# Mutating an antibody Fv against a DUF1652 domain-containing protein

Target, a DUF1652 domain-containing protein: MNAPLRVNEALLIADHAFEPFQCVAWDAPNGTGELSLAVIDRTSTRIGAKQVSSRIYSDPAQWASLIEEVRAELCEKGYDLQPWSMPK

Starting Fv, with each chain numbered sequentially: VH: QVQLVQSGAEVKKPGASVKVSCKASGYTFIDDSIHWVRQAPGQGLEWMGYIYPKRGDTKYHQNFKDRVTMTRDTSISTAYMELSRLRSDDTAVYYCARFDPRSPSFSAFDYWGQGTTVTVSS VL: DIVMSQSPSSLSASVGDRVTITCKSSQSLLDTELNINWLAWYQQKPGKSPKLLIYWASSRQSGVPDRFSGSGSGTDFTLTISSLQPEDFATYYCQQTYSGLTFGQGTKLEIK

A model of the two together, with the target as the first chain:
């Protein structure tokens, strides 16, 4: 996939990337177009977080790489994630 | 619309067990955890635990760990909470509740069942 | 466990009054990476289930009147009702989800 991602497409991709945990994202409060991303467990405790620029989440390759980085950080902390790969 | 509809009131004797049901509608049942919260008369809210219906994973608060069992039947979108070896101080209203992970309010319970009164008396 | 302490335990007020209820946590609820506080407020009327009012300490849930506002950060939080209405007499609870899940003991708001 070579076309830039719209923000809603990037969010849909992230939505499935952290099963069985949930991923939530929202606009960063400073209005720069950055996203705040949180991975939460089933008690709504935050287990991972990232601030992401539009340059990253609009690029499918960079978005995939960042998602894999967060997944690896969670696995290192002992969280078991379902398999995931970037949609084509 | 999202609804959580619980089973009716129960009167039990000490030493018995109670099983409360919570039927979900208006969303995909297996996607969100169901939590159980109780409230004794004149008291505050006490979290008991949760079940994640997709996998059947549970977590119980330490105070209930040896007496509570949470289960679900995904074919009828229903969660269950069973509390055994009842004591008079288990008299309470028992609620099921959920988070909506797609909402900004994901960190709080946005939908609650109507509550089930369980009375334990000798 | 994070202990949540509310003050006062009960409060009498008249319609039209401004009311403040406080909630204090034993640990900071501020997420320094996301710059939000993991704190919610609920309203519960007798015989009814709790209703969510405020999340992230200060964000109003959809459908909640703007007379309800939340403030505070870290360990100290306040729910304010700017002009009490007859339907606001209830018990109010704070809740944290920073680490685990804990409710305050409640503040009962009664008609004077």
């Amino acid at each position: 996939m070579n076309a830039p991602l719209r923000v809603n497409e990037a969010l849909l991709i992230a939505d499935h990337a952290f099963e069985p945990f949930q991923c939530v994202a929202w606009d960063a409060p400073n209005g720069t177009g950055e996203l705040s991303l949180a991975v939460i467990d089933r008690t709504s405790t935050r287990i991972g977080a990232k601030q992401v620029s539009s340059r990253i989440y609009s690029d499918p390759a960079q978005w995939a790489s960042l998602i894999e980085e967060v997944r690896a950080e969670l696995c290192e902390k002992g969280y078991d994630l379902q398999p995931w790969s970037m949609p084509k | 619309q999202v609804q959580l509809v619980q089973s009716g009131a129960e009167v039990k004797k000490p030493g018995a067990s109670v099983k409360v049901s919570c039927k979900a509608s208006g969303y995909t049942f297996i996607d969100d955890s169901i939590h159980w919260v109780r409230q004794a008369p004149g008291q505050g809210l006490e979290w008991m635990g949760y079940i994640y219906p997709k996998r059947g994973d549970t977590k119980y608060h330490q105070n209930f760990k040896d007496r509570v069992t949470m289960t679900r039947d995904t074919s009828i979108s229903t969660a269950y909470m069973e509390l055994s070896r009842l004591r008079s101080d288990d008299t309470a209203v028992y609620y099921c509740a959920r988070f909506d992970p797609r909402s900004p309010s994901f960190s709080a319970f946005d939908y609650w069942g109507q509550g089930t009164t369980v009375t334990v008396s000798s | 466990d994070i202990v949540m302490s509310q003050s006062p335990s009960s409060l009498s007020a008249s319609v039209g009054d401004r009311v403040t209820i406080t909630c204090k946590s034993s640990q900071s609820l501020l997420d320094t990476e996301l710059n939000i506080n993991w704190l919610a407020w609920y309203q519960q009327k007798p015989g009814k289930s709790p209703k969510l009012l405020i999340y992230w300490a200060s964000s109003r849930q959809s459908g909640v009147p703007d007379r309800f506002s939340g403030s505070g950060s870290g360990t100290d939080f306040t729910l304010t009702i700017s002009s009490l209405q007859p339907e606001d007499f209830a018990t109010y609870y704070c809740q944290q989800t920073y680490s685990g899940l804990t409710f305050g003991q409640g503040t009962k708001l009664e008609i004077k």

All structures and binding effects described here came from computation, and none was measured.

## Step 1

VH F99G was combined with VL E33D and L34F. VH Phe99 had rested against target Thr43 and Ser44, VL Glu33 had formed a salt bridge with target Arg46, and VL Leu34 had touched target Trp26 and Ala49. Computed binding dropped sharply, so the starting Fv remained the working design. No reliable pose emerged, though removing the VH ring may have left a cavity.

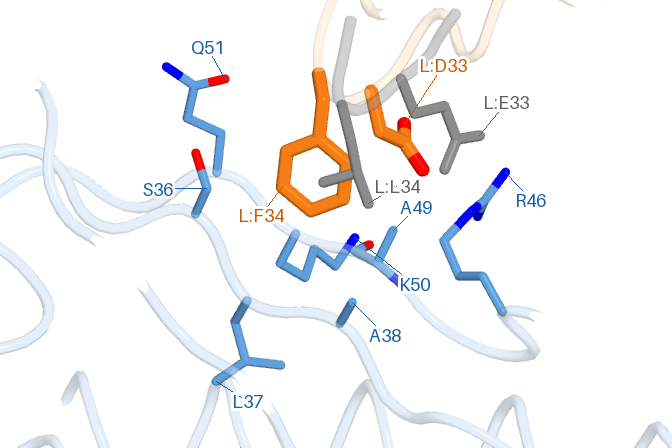
VL L34F and E33D near target Ser36, Arg46 and Ala49, with old side chains gray, new ones orange and target residues blue. Throughout, dashed lines are the polar contacts of just the one model drawn; a bond that most other predictions lack is treated as absent in the text.

## Step 2

VH F106Y and S107G came with VL Y98F. VH Phe106 had covered target Val24, Trp26 and Ile40, while VH Ser107 and VL Tyr98 had grazed target Ser44 and Thr45, respectively. The variant ranked worse and was dropped. Its pose was uncertain, but the added hydroxyl may have suited that nonpolar patch poorly.

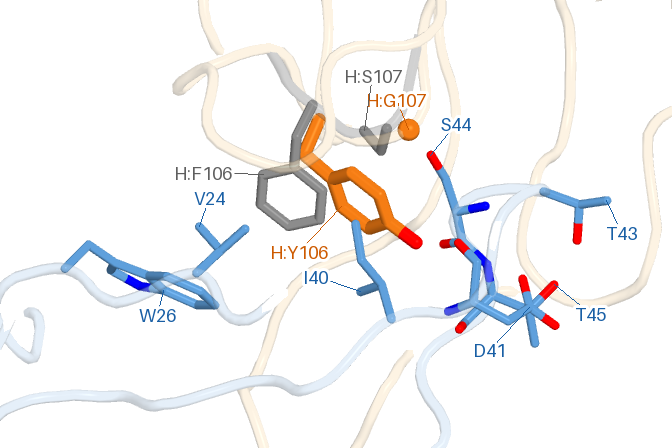
VH F106Y and S107G laid onto the earlier pose, beside target Val24, Trp26, Ile40 and Ser44.

## Step 3

VL E33D and L34F returned alongside VH Y52R, which replaced a tyrosine hydrogen-bonded to target Glu19 and Arg42. This set scored far below the working design and could not be placed reliably. Repulsion between the new arginine and target Arg42 was one possible cause.

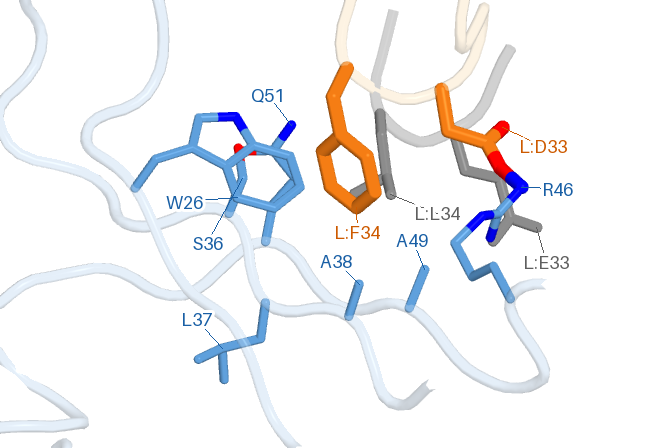
VL L34F and E33D with target Trp26, Arg46 and Ala49.

## Step 4

VH P101Y, at a proline touching target Gln22, joined VH S107G and VL E33D. The combination was predicted to weaken binding greatly. Without a dependable pose, contacts could not explain why, although glycine might have loosened CDR-H3.

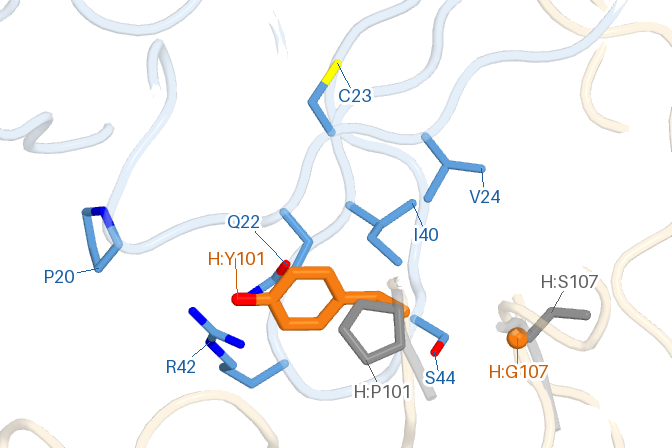
VH P101Y and S107G superimposed on the earlier pose, near target Gln22, Val24 and Ser44.

## Step 5

VH P101Y, R102K and F106Y all fell in CDR-H3. The proline had met target Gln22, the arginine had paired with target Asp15, and the phenylalanine had covered the patch around target Val24. Computed binding went down. The binding geometry was unresolved, and no single mutation could be blamed.

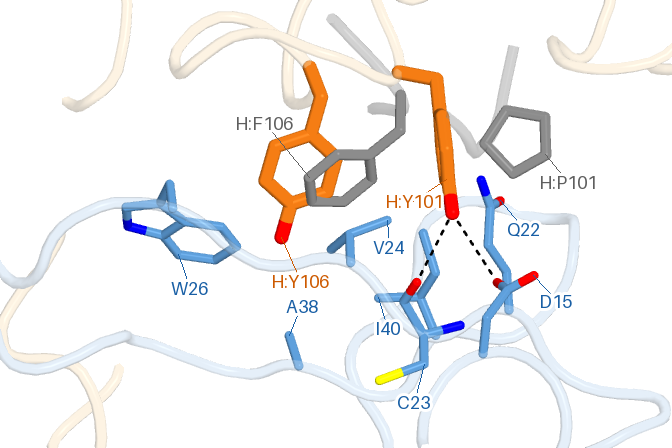
VH F106Y and P101Y with target Gln22, Val24, Trp26 and Ile40.

## Step 6

VH Y52T accompanied VL L34E and G100A. The tyrosine had bridged target Glu19 and Arg42, the leucine had touched target Trp26 and Ala49, and the glycine backbone had hydrogen-bonded to target Thr45. The variant ranked much worse, with no trustworthy pose. Losing the ring or placing a charge against nonpolar residues could each have been costly.

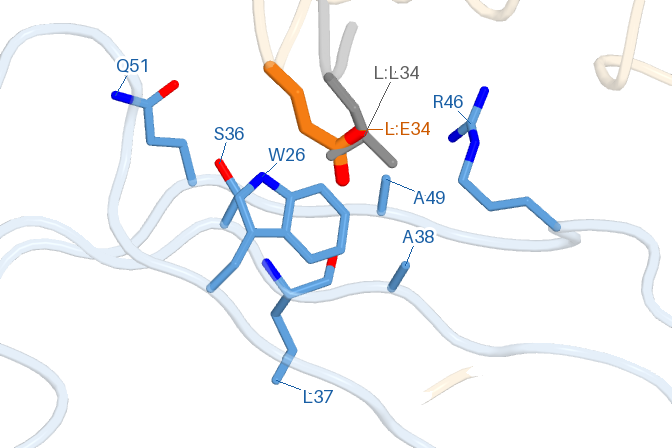
VL L34E among target Trp26, Ala38 and Ala49.

## Step 7

VH Y52D and P101W were tried with VL W38Q. The old VH residues had contacted target Glu19, Arg42 and Gln22, and VL Trp38 had leaned on target Arg46. Predicted binding fell steeply. No pose was convincing, but aspartate beside target Glu19 may have been repelled.

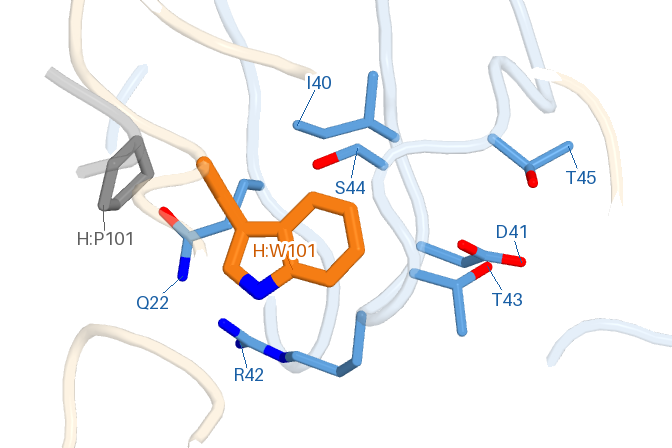
VH P101W laid onto the earlier pose, near target Gln22, Ile40 and Arg42.

## Step 8

VH S33A and P101Y were combined with VL L34F. The serine had lain against target Arg42, the proline against target Gln22, and the leucine against target Trp26 and Ala49. Computed binding rose sharply, and this became the working design.

VH Ala33 kept the serine's contact. VH Tyr101 stretched across target Gln22, Val24 and Ile40 and hydrogen-bonded to the backbone of target Arg42. VL Phe34 retained the leucine's partners and added target Ser36, Ala38 and Arg46, although VL Trp38 lost contact with that arginine. The larger rings probably covered the target's strands more fully. Both had also appeared in poorer variants, so the accompanying mutations mattered and none could take sole credit.

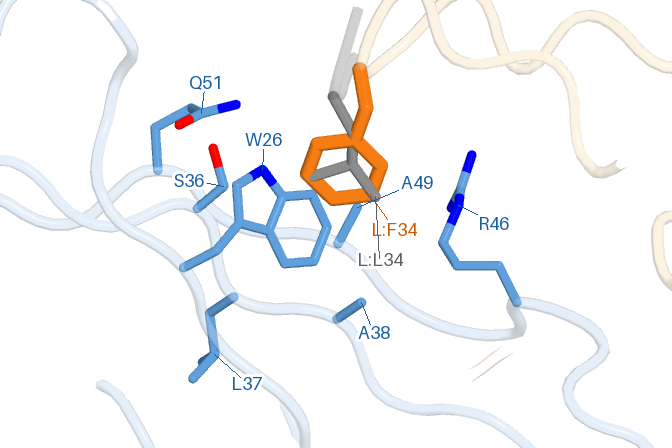
VL L34F with target Trp26, Ser36, Ala38, Arg46 and Ala49.

## Step 9

VH A33F, Y52R and P53V came next. VH Ala33 and Tyr52 had both touched target Arg42, whereas VH Pro53 had no lasting contact. The variant scored far below the new working design and lacked a reliable pose. Added bulk and positive charge may have disrupted the space around target Arg42.

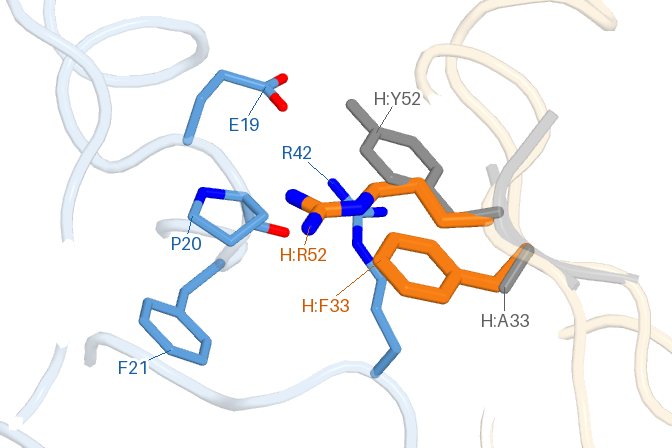
VH Y52R and A33F superimposed on the earlier pose, beside target Glu19, Pro20 and Arg42.

## Step 10

VH D31N and D110A came with VL S99N. The backbone of VH Asp31 had hydrogen-bonded to target Arg42, VH Asp110 had no regular target partner, and VL Ser99 had brushed target Thr45. The set was predicted to strengthen binding and was carried forward.

Contacts at these positions were unchanged, while VH Arg55 lost target Gln82 and VH Phe106 lost target Ile40. The contacts therefore did not explain the gain. Removing negative charge might have helped against a target that is acidic overall.

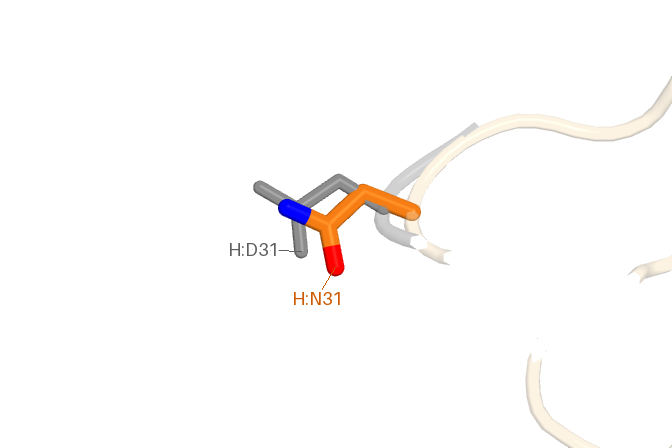
VH D31N, with no target residue near enough to draw.

## Step 11

VH Y52L and K54Y joined VL W56F. VH Tyr52 had engaged target Glu19, Pro20 and Arg42, VH Lys54 had formed a salt bridge with that glutamate, and VL Trp56 had met target Trp26. Computed binding went far down. The pose was uncertain, but leucine could not supply the tyrosine's hydrogen bonds, nor tyrosine the lysine's charge, which likely contributed.

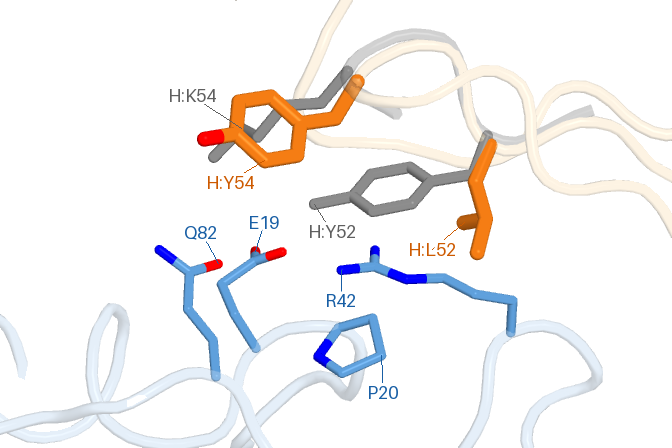
VH Y52L and K54Y laid onto the earlier pose, near target Glu19, Pro20 and Arg42.

## Step 12

VH R102K was tested with VL E33I and F34L. By now VH Arg102 only grazed target Asp15, VL Glu33 rested on target Ala49, and VL Phe34 also reached target Leu37 and Gln51. The variant ranked worse. VH Lys102 made no persistent contact, while VL Ile33 kept target Ala49 and gained a backbone hydrogen bond to target Gln51. VL Leu34 missed target Leu37, Ala38 and Gln51, suggesting that reduced coverage contributed.

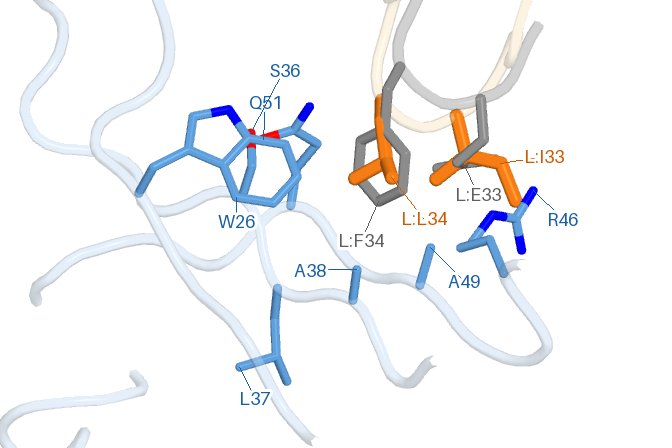
VL F34L and E33I with target Trp26, Ala38, Ala49 and Gln51.

## Step 13

VH K59S and F99W accompanied VL N99Y. VH Phe99 had sat against target Thr43 and Ser44, with VH Lys59 and VL Asn99 skimming the same loop. The result scored well below the working design. The pose shifted, leaving VH Trp99 just brushing target Ser44. VH Ser59 hydrogen-bonded to the backbone of target Arg42, but VH Asn31, Ala33 and His35 lost their interactions with that residue. Tryptophan may have been too large here.

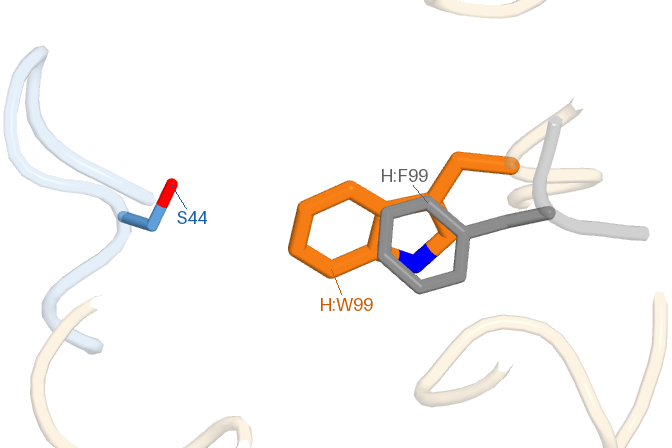
VH F99W beside target Ser44, with the old binder laid onto the new pose.

## Step 14

VH H35Q and Y50N were paired with VL W56E. The histidine had hydrogen-bonded to the backbone of target Arg42, the tyrosine had lined target Arg42 and Thr43, and the tryptophan had touched target Trp26. Predicted binding weakened greatly, and no credible pose was found. Exchanging rings for flexible polar groups probably removed useful packing.

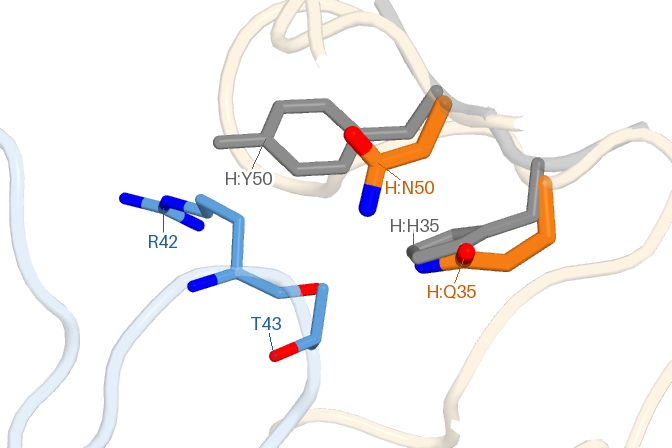
VH Y50N and H35Q superimposed on the earlier pose, beside target Arg42 and Thr43.

## Step 15

VH F99Y, Y101R and R102F altered CDR-H3. The phenylalanine had touched target Thr43 and Ser44, the tyrosine had covered target Gln22, Val24 and Ile40, and the arginine had grazed target Asp15. The variant ranked far worse.

VH Tyr99 added a hydrogen bond to target Ser44, and VH Phe102 found no stable partner. VH Arg101 gained a salt bridge to target Asp15, but lost target Val24 and Ile40 and approached target Arg42. Lost packing and charge repulsion plausibly outweighed the new polar bonds.

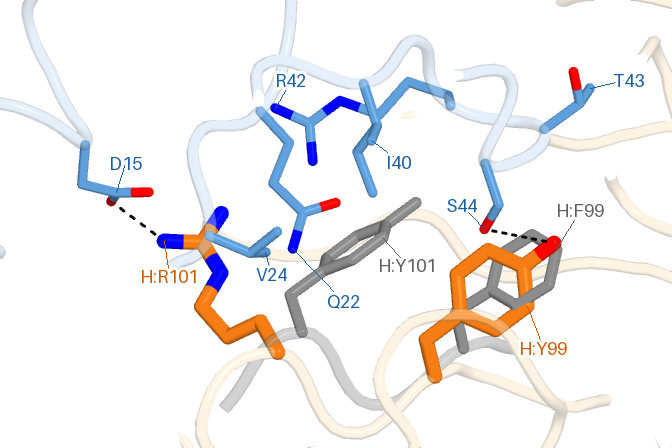
VH Y101R and F99Y with target Asp15, Gln22, Arg42 and Ser44.

## Step 16

VH F106Y joined VL I36R and N99S. VH Phe106 and VL Ile36 had both contacted target Trp26, and VL Asn99 had skimmed target Thr45. Computed binding dropped steeply. VH Tyr106 kept its packing but lost the backbone hydrogen bond to target Ser44, while VL Ser99 remained peripheral. VL Arg36 and Phe34 no longer held target Trp26, suggesting that the nonpolar cluster there had loosened.

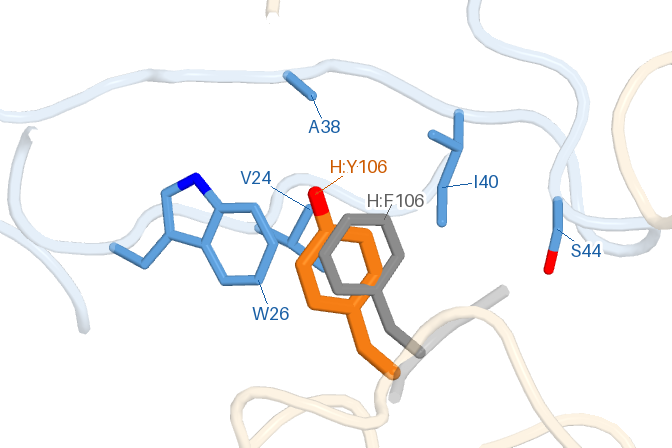
VH F106Y near target Val24, Trp26 and Ser44.

## Step 17

VL F34L, I36V and T97S each shrank a side chain. The first two had met target Trp26, and the threonine had touched target Ser44. This variant scored far below the working design. VL Leu34 covered less of the strands, VL Val36 lost consistent contact, and VL Ser97 only grazed the target. VL Glu33 regained its salt bridge to target Arg46, apparently too little to offset the thinner packing.

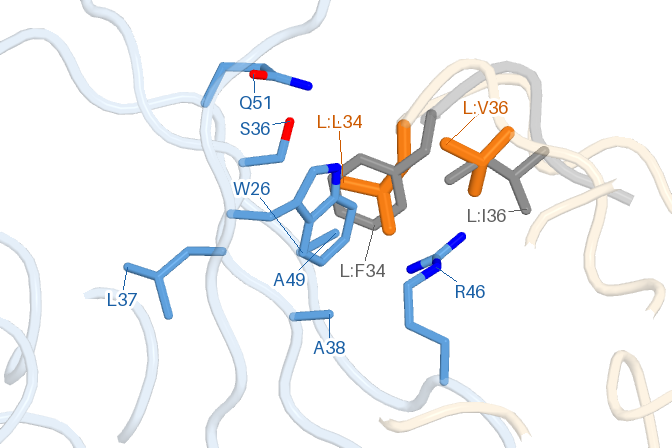
VL F34L and I36V with target Trp26, Ala38, Arg46 and Ala49.

## The final design and what the target favors

The best design was the one from step 10, which ranked far better than the start. It carried VH D31N, S33A, P101Y and D110A, with VL L34F and S99N.

Final sequence: VH: QVQLVQSGAEVKKPGASVKVSCKASGYTFINDAIHWVRQAPGQGLEWMGYIYPKRGDTKYHQNFKDRVTMTRDTSISTAYMELSRLRSDDTAVYYCARFDYRSPSFSAFAYWGQGTTVTVSS VL: DIVMSQSPSSLSASVGDRVTITCKSSQSLLDTEFNINWLAWYQQKPGKSPKLLIYWASSRQSGVPDRFSGSGSGTDFTLTISSLQPEDFATYYCQQTYNGLTFGQGTKLEIK

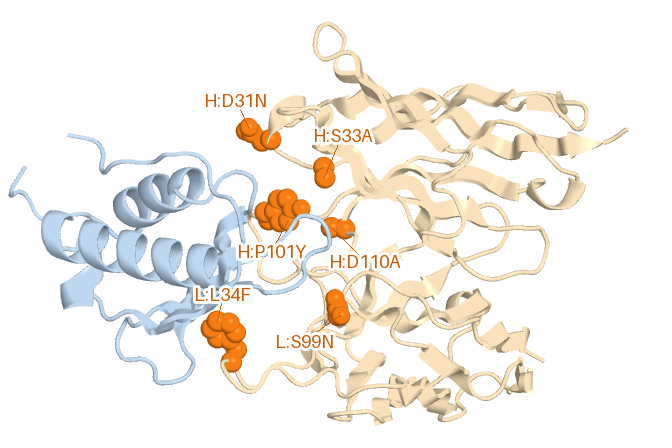
The final complex, with the target pale blue, the binder pale orange and side chains that differ from the start as orange spheres.

Because mutations came in groups, preferences at single positions remained inferences. The predictions favored broad aromatic coverage of the target's strands: VH Tyr101 over target Gln22, Val24 and Ile40, and VH Phe106 with VL Phe34, Ile36 and Trp56 around target Trp26.

Along the target's Arg42 to Ser44 loop, they favored a small residue at VH 33 among the rings of VH His35, Tyr50, Tyr52 and Phe99. Complementary charges persisted between VH Lys54 and target Glu19, and between VL Asp31 and target Arg46.

The predictions disfavored combinations that replaced VH Tyr52, Phe99 or Phe106, shrank or charged the side chains around target Trp26, or brought a new arginine near target Arg42. An added salt bridge did not rescue computed binding when nonpolar packing was lost with it.